Mutating an antibody Fv against a nucleotidyltransferase domain protein

The target was the polymerase beta nucleotidyltransferase domain-containing protein from Spirochaetota.

Target sequence: MKPKPDALDIGLGPGILQKLNGVFVAYEGIEAVVLYGSRAKGTYHAGSDIDITIKGEGITDSLVGKIGEDLDDLLLPYTFDISSWARIDNAELRGHIERVGIVIYQKS

Starting Fv, numbered sequentially along each chain: VH: QVQLVQSGAEVKKPGASVKVSCKAFGYTFTDLYIHWVRQAPGQGLEWVGWIKTDNGGTKYAQKFQGRVTMTRDTSISTAYMELSRLRSDDTAVYYCARNYYDDDYFIIAVWGQGTMVTVSS VL: DIQMTQSPSSVSASVGDRVTIACRASQDIYIFLNWYQQRPGKAPQLLIYAASRLHSGVPSRFSGSGSGTDFTLTINSLQPEDFATYYCQQDFKAPLTFGGGTKLEIK

Predicted starting complex, target first:
Amino acid sequence: MKPKPDALDIGLGPGILQKLNGVFVAYEGIEAVVLYGSRAKGTYHAGSDIDITIKGEGITDSLVGKIGEDLDDLLLPYTFDISSWARIDNAELRGHIERVGIVIYQKS
Amino acid sequence: QVQLVQSGAEVKKPGASVKVSCKAFGYTFTDLYIHWVRQAPGQGLEWVGWIKTDNGGTKYAQKFQGRVTMTRDTSISTAYMELSRLRSDDTAVYYCARNYYDDDYFIIAVWGQGTMVTVSS
Amino acid sequence: DIQMTQSPSSVSASVGDRVTIACRASQDIYIFLNWYQQRPGKAPQLLIYAASRLHSGVPSRFSGSGSGTDFTLTINSLQPEDFATYYCQQDFKAPLTFGGGTKLEIK
């Protein structure tokens, strides 16, 4: 099946999202992953980073590091910027994420 | 026409090093990864690692970590794999291969012709 | 590391036969499994990607199925050119890993 057109226009098709979500499901502490930045705003270009923040219980710097390693091991042509939602103190960044953030993974 | 052309066969002694080249034609070299895969005589395929040709970033299979170095020269669209401290069980055909991008799928699809490396006393 | 186990290691078959080759992953790789054909003395060639998608130019007698940990390559109505070695390969995450291969021989 070919990927569906991007309803949200984030430049990440179903196959790419399935690979990403395959990493996230391995971590029980992850409740949601929120995309932000240029892809979430629809202002991205082909080489734009994937900016994500992790919501959940026990999302420590160590866990963020492990998730980042697993994402870097995926065979994808993207660079990831990964953070813990709970550890973001910058009010402008939190505001941006709350306004334009797109949930790309949600724990069932 | 997309093509990967590798350097010729090599005969080496144990303890030596070998450097295999892989020249890419017919696509933008920095858009895709180059993988190296080897095959010992009568044996299966074994992934050695990849290099991201845009920035030079590498990932190696654990058994080769510390002995393999992958590099590239973007000015001549060429990737290299150097394997050091050779031993007889490194005797194999070494393939370079590149990803193909089909929609969301980033698949190894284009292979070089292979380079036989023989390690013997 | 994700181990890929192929079975059988070899198959003897005749032209016109149907052959099924199995591949099992040591952990969930979703649909990120590829099948390669290798004729003697040649580089591998991609047959199937994403478990079931036929690569361009591959005859329709080849098909792939499965998801998660269990995958199958099926060759319907074997032709003389199909006598080769077949490898599964996961590309979910590094290190990328291949199955041990299945040699398909003429009976």

All structures, and whether each mutation helped or hurt binding, were computational predictions that no measurement confirmed.

The first variant, VH Y105G, underperformed the starting design in silico by a wide margin. The tyrosine, in CDR-H3, had rested against target G15, and without it the complex could not be modelled with confidence. A glycine in a helix leaves the backbone exposed, so the ring probably supplied a flat cover for that surface. The starting design remained the current lead.

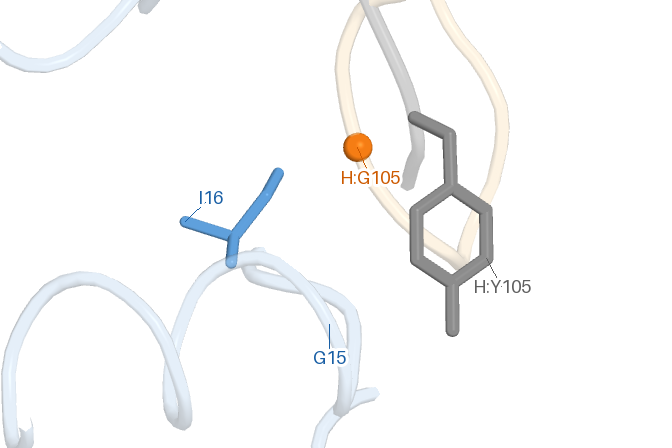
VH Y105G near target G15 and I16, with the old side chain in gray, the new residue in orange and target residues in blue. Throughout, dashed lines are the polar contacts of just the one model drawn; the discussion ignores those that don't recur across predictions.

VL A94T, in CDR-L3, gave a predicted loss. Alanine had touched target D73 and shared a backbone-to-backbone hydrogen bond with it. Threonine kept that bond but replaced the packing with a hydrogen bond to the D73 backbone, while VH D104 gained a bond to the backbone of target G13. The added bonds did not pay off, perhaps because a branched side chain fitted poorly so close to the target.

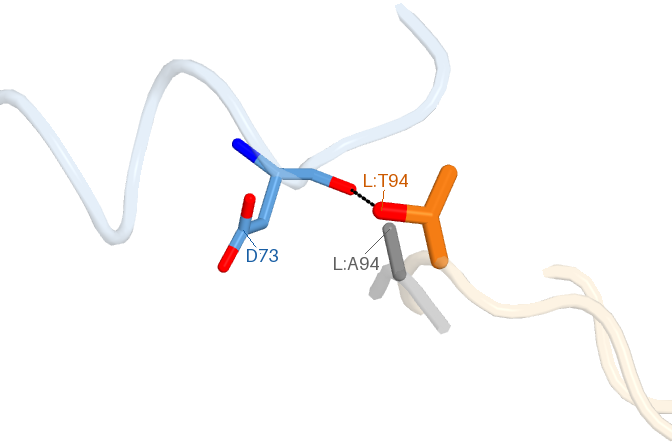
VL A94T beside target D73.

With VH Y101M, the Fv outperformed the current lead in silico. This CDR-H3 tyrosine had hydrogen-bonded to target Y78, whereas methionine lay against target P77. A flexible, nonpolar side chain may have suited the proline ring, and a hydrogen bond is often worth little when water can supply the same thing. The variant became the current lead.

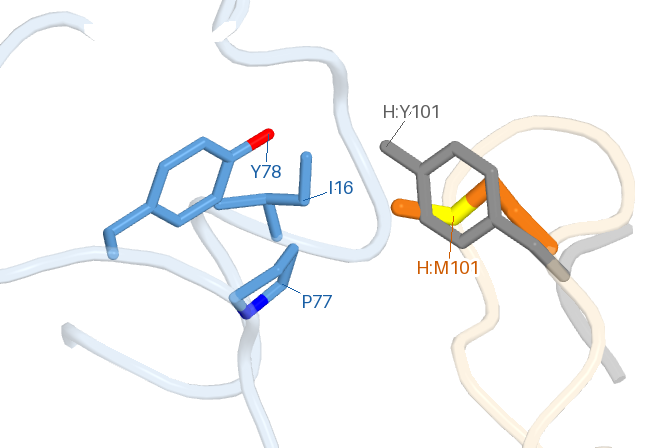
VH Y101M with target I16, P77 and Y78.

Enlarging a CDR-H3 ring through VH F106W brought a predicted loss. Phenylalanine had contacted L75, L76 and P77 in a hydrophobic target loop. Tryptophan reached L75 and P77 but not L76, and VH N99 lost its contact with target L75. The bulkier indole apparently matched the shape of the loop less well, and phenylalanine was kept.

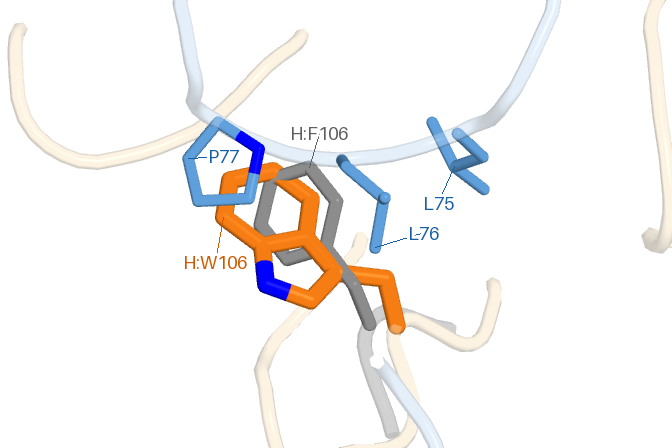
VH F106W against target L75, L76 and P77.

A large predicted loss followed VL F32Y, in CDR-L1. Phenylalanine had sat against Q18 and K19 on a target helix, where the methylene groups of long polar side chains can support a ring. The tyrosine variant yielded no reliable model of the complex, so contacts could not explain the result. One possibility was that the added hydroxyl found neither room nor a partner.

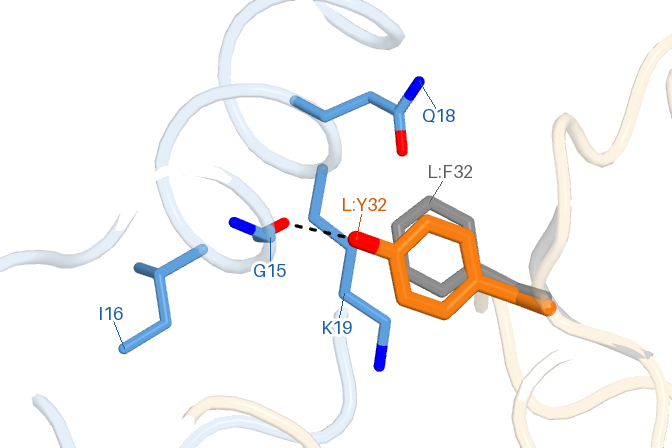
VL F32Y near target G15, I16, Q18 and K19.

VL A94H underperformed the current lead in silico. Histidine preserved alanine's backbone bond and packing with target D73 and also reached target L75. Elsewhere, VL L96 met target L75 and VH D104 met target P14, but VH Y33, H35 and N99 all lost touch with that leucine. The larger side chain may have disturbed how L75 sat between the two antibody chains.

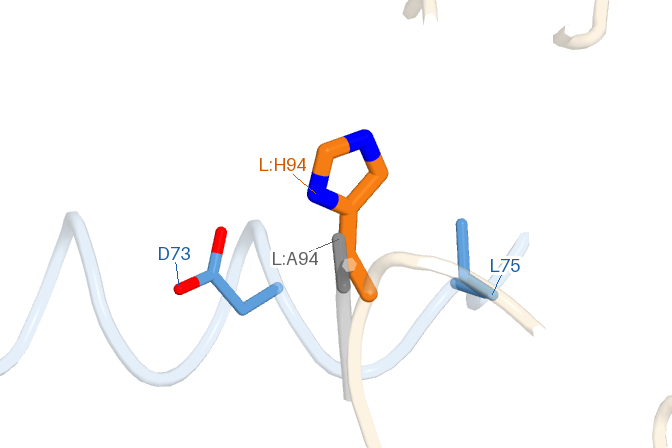
VL A94H with target D73 and L75.

Removing a CDR-H3 side chain with VH F106G caused a large predicted loss. The ring that had covered target L75, L76 and P77 was gone, and the Fv could no longer be placed with confidence. Glycine offers little nonpolar surface and can also loosen a loop. Together with the tryptophan result, this suggested that the site needed a hydrophobic group of about phenylalanine's size.

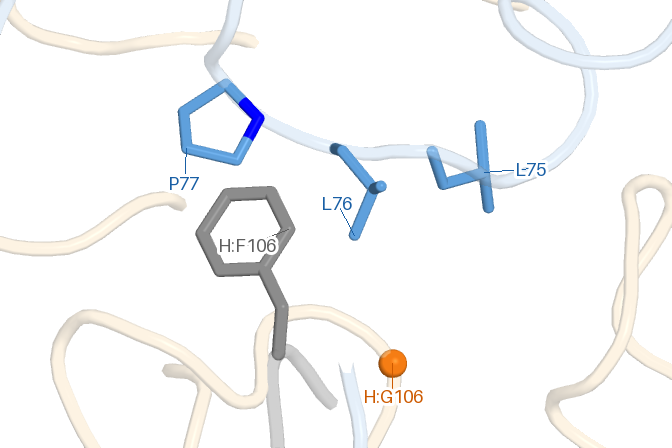
VH F106G beside target L75, L76 and P77.

The VL F32T variant underperformed in silico. Threonine held on to target K19 but gave up the ring's contact with target Q18. VL D91 gained a salt bridge to target K19 and a contact with target L75, which VH N99 no longer touched. The short side chain probably covered too little of the helix. Both replacements at this position introduced a hydroxyl and both fared worse, consistent with a preference for a plain nonpolar ring.

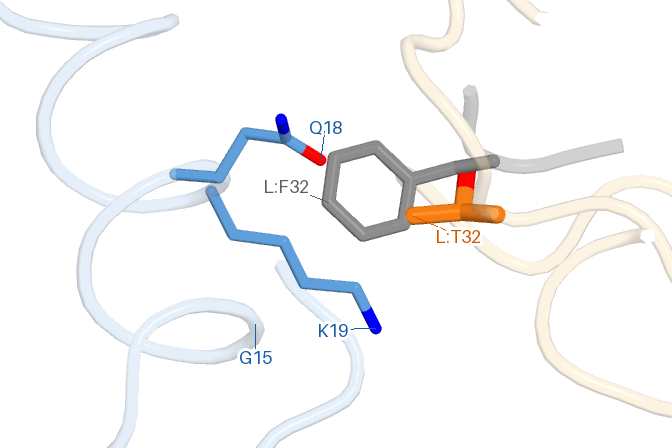
VL F32T with target G15, Q18 and K19.

VL K93R, a conservative mutation in CDR-L3, produced a predicted gain. Arginine leaned on target D73 just as lysine had, so the contact changes lay elsewhere. VH K59 added packing against target D73, and VL A94 and L96 met target L75. VH Y33 and H35 released that leucine, and Y33 also lost its hydrogen bond to the backbone of target L76. Arginine's broad positive group may have suited the acidic helix carrying target D70 and D73, although its own contacts did not explain the gain. The current lead now carried VH Y101M and VL K93R.

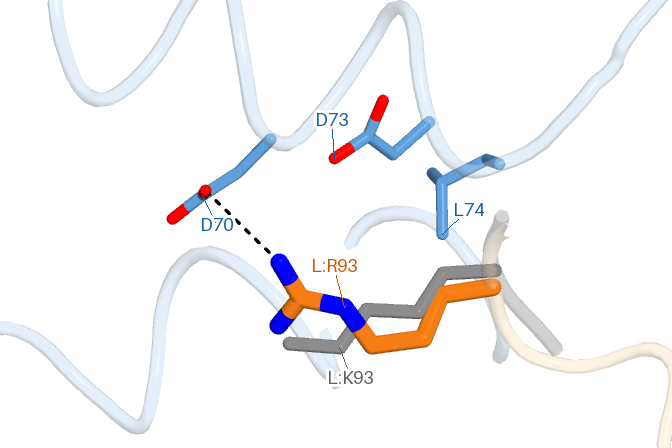
VL K93R near target D70, D73 and L74.

VH Y33F, in CDR-H1, came out about level with the current lead in silico. Tyrosine had touched target P77, and phenylalanine touched both P77 and L75. VH H35, N99 and F106 also picked up target L75, while VL A94 and L96 let it go and VH K59 lost its packing on target D73. The hydroxyl seemed dispensable, and the exchanged contacts may have cancelled out. The mutation was not carried forward.

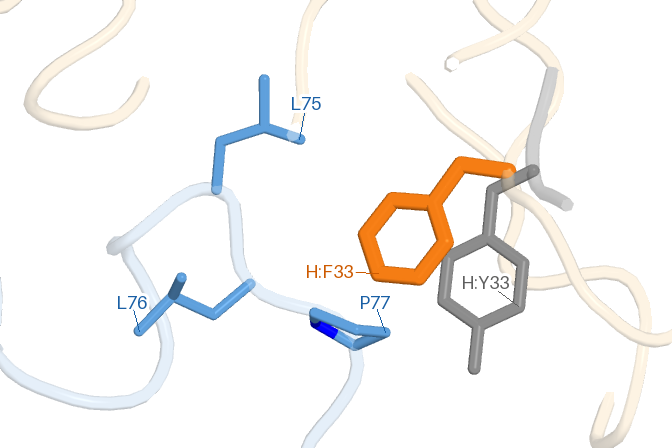
VH Y33F with target L75, L76 and P77.

For VL F92L, in CDR-L3, the result was a predicted loss. Phenylalanine had spanned target K19, G22 and L74, bridging two helical stretches. Leucine retained only the K19 packing, though its backbone bonded to that of target L75. VH Y33 and F106 replaced VL A94 and L96 against L75, and Y33 regained its bond to the backbone of target L76. These additions apparently could not make up for the reach of the ring.

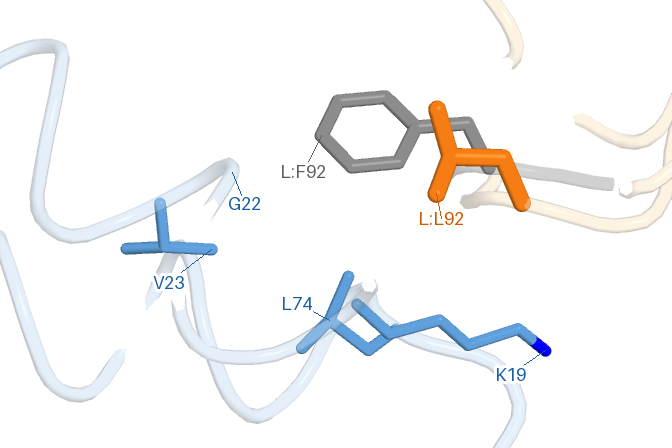
VL F92L among target K19, G22, V23 and L74.

VH Y105G was then made in the current lead, where it strongly underperformed in silico. The ring's contact with target G15 disappeared, and glycine only grazed target I16. Neighbouring VH D104 came away from target G13, VH K59 lost packing on target D73, and VL A94 left target L75, although VH Y33 bonded to the backbone of target L76. A large penalty in both backgrounds suggested that the tyrosine helped seat CDR-H3 on the helix.

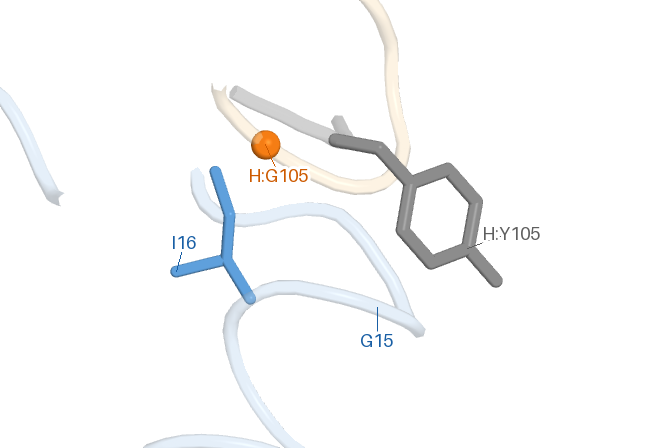
VH Y105G beside target G15 and I16.

VL A94H was also repeated in the current lead, and this time the predicted loss was large. Alanine now packed against both D73 and L75 of the target, whereas histidine kept only the backbone bond to D73. VH K59 and VL R93 stopped packing on that aspartate, although K59 found a hydrogen bond to the backbone of target D72. Every replacement at VL position 94 preserved the backbone bond yet fared worse, which pointed to side-chain size as the likely limit.

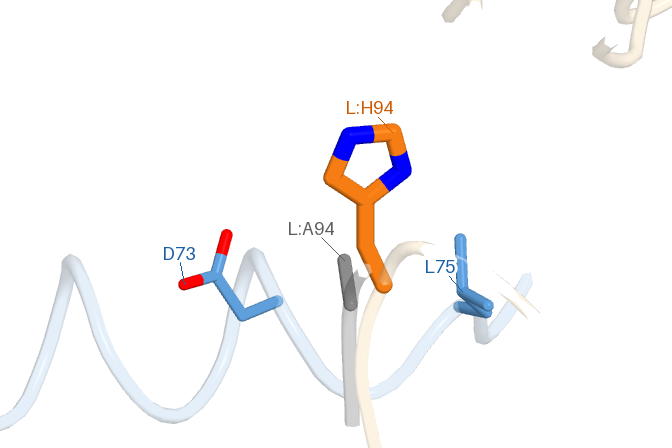
VL A94H next to target D73 and L75.

The CDR-L1 variant VL Y30H outperformed the current lead in silico. Tyrosine had hydrogen-bonded to the backbone of target G22 in the starting design, but by this stage it only rested on that residue. Histidine did both. VL D91 also formed a salt bridge with target K19, VH D104 made a backbone-to-backbone bond with target I16, and VL F92 traded target K19 for V23. VH K59 and VL R93 lost packing on target D73. The compact imidazole may have reached the backbone while letting the Fv settle better along the helix. This variant became the current lead.

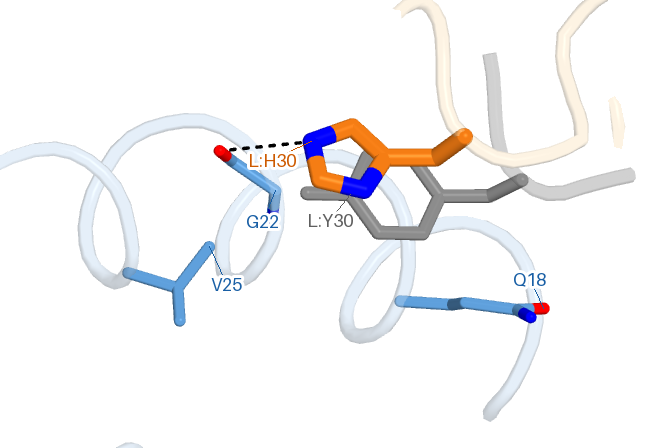
VL Y30H with target Q18, G22 and V25.

VH Y105N led to a large predicted loss. With asparagine in place of the ring on target G15, no dependable binding arrangement emerged. Asparagine does not free the backbone as glycine does, so the missing aromatic surface seemed a better common explanation for the losses here than flexibility alone.

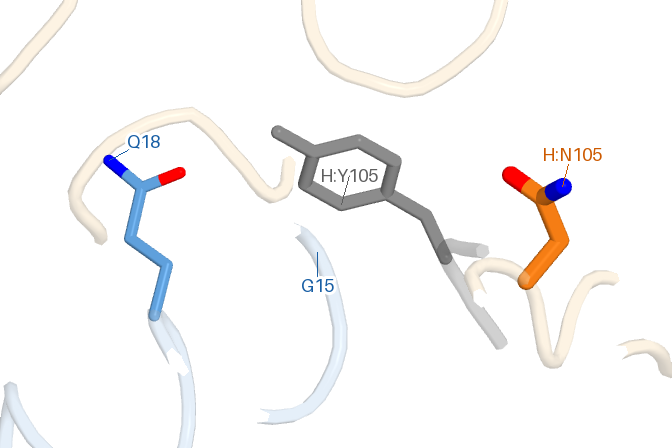
VH Y105N near target G15 and Q18.

VH D104H, in CDR-H3, greatly underperformed the current lead in silico. Aspartate had nestled against target G13 and G15, hydrogen-bonded to the G15 backbone and paired its own backbone with that of target I16. Histidine made no consistent contact, and the Fv shifted on the target. VL H30 lost its bond to target G22, VL D91 lost its salt bridge, and VL F92 moved from target V23 back to K19. The start of a helix exposes backbone NH groups and a partial positive charge, which plausibly favored a small acidic side chain.

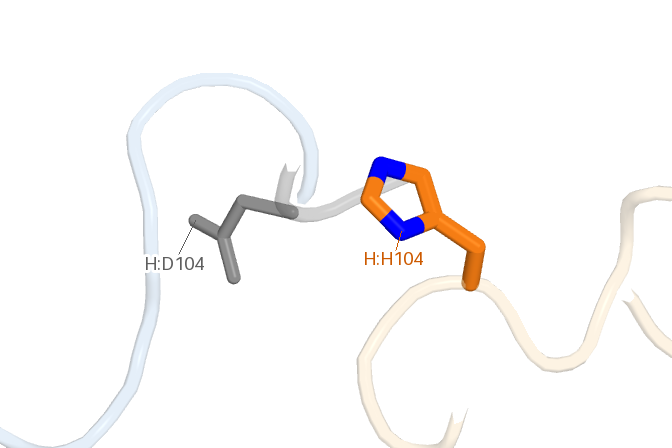
VH D104H, with the old binder laid onto the new pose and no target residue close enough to be drawn.

The best design overall combined VH Y101M, VL K93R and VL Y30H. It showed a large predicted gain over the starting Fv, and its interface was modelled with confidence.

Final Fv: VH: QVQLVQSGAEVKKPGASVKVSCKAFGYTFTDLYIHWVRQAPGQGLEWVGWIKTDNGGTKYAQKFQGRVTMTRDTSISTAYMELSRLRSDDTAVYYCARNYMDDDYFIIAVWGQGTMVTVSS VL: DIQMTQSPSSVSASVGDRVTIACRASQDIHIFLNWYQQRPGKAPQLLIYAASRLHSGVPSRFSGSGSGTDFTLTINSLQPEDFATYYCQQDFRAPLTFGGGTKLEIK

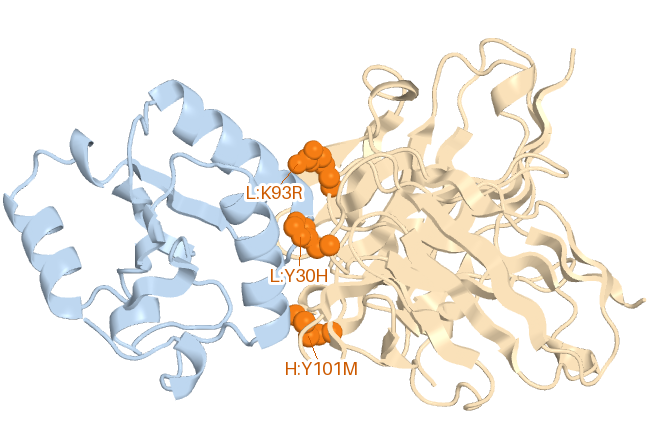
The whole final complex, with the target in pale blue, the binder in pale orange and the side chains that differ from the start as orange spheres.

The predictions favored a binder that covered both the target helix around G15 to V23 and the stretch from D73 to P77. On the helix, they called for a small acidic residue at VH 104, an aromatic ring at VH 105 over target G15, and phenylalanines at VL 32 and VL 92. Histidine at VL 30 supplied a hydrogen bond to target G22, and VL D91, which was never varied, paired with target K19.

Along the other stretch, the models favored alanine at VL 94, with its backbone bonded to target D73, and phenylalanine at VH 106 against target L76 and P77. VH K59 formed a salt bridge with target D73, while VH W47, VH W50 and VL L96 gave target L75 hydrophobic surroundings. Either tyrosine or phenylalanine served at VH 33. Methionine at VH 101 and arginine at VL 93 were preferred, although neither was among the direct contacts in the final model.

By these predictions, the changes to avoid were removing the rings at VH 105, VH 106, VL 32 or VL 92, enlarging VH 106 or VL 94, adding a hydroxyl at VL 32, and exchanging the VH 104 aspartate for histidine. Extra hydrogen bonds alone did not ensure a predicted gain when close packing was given up.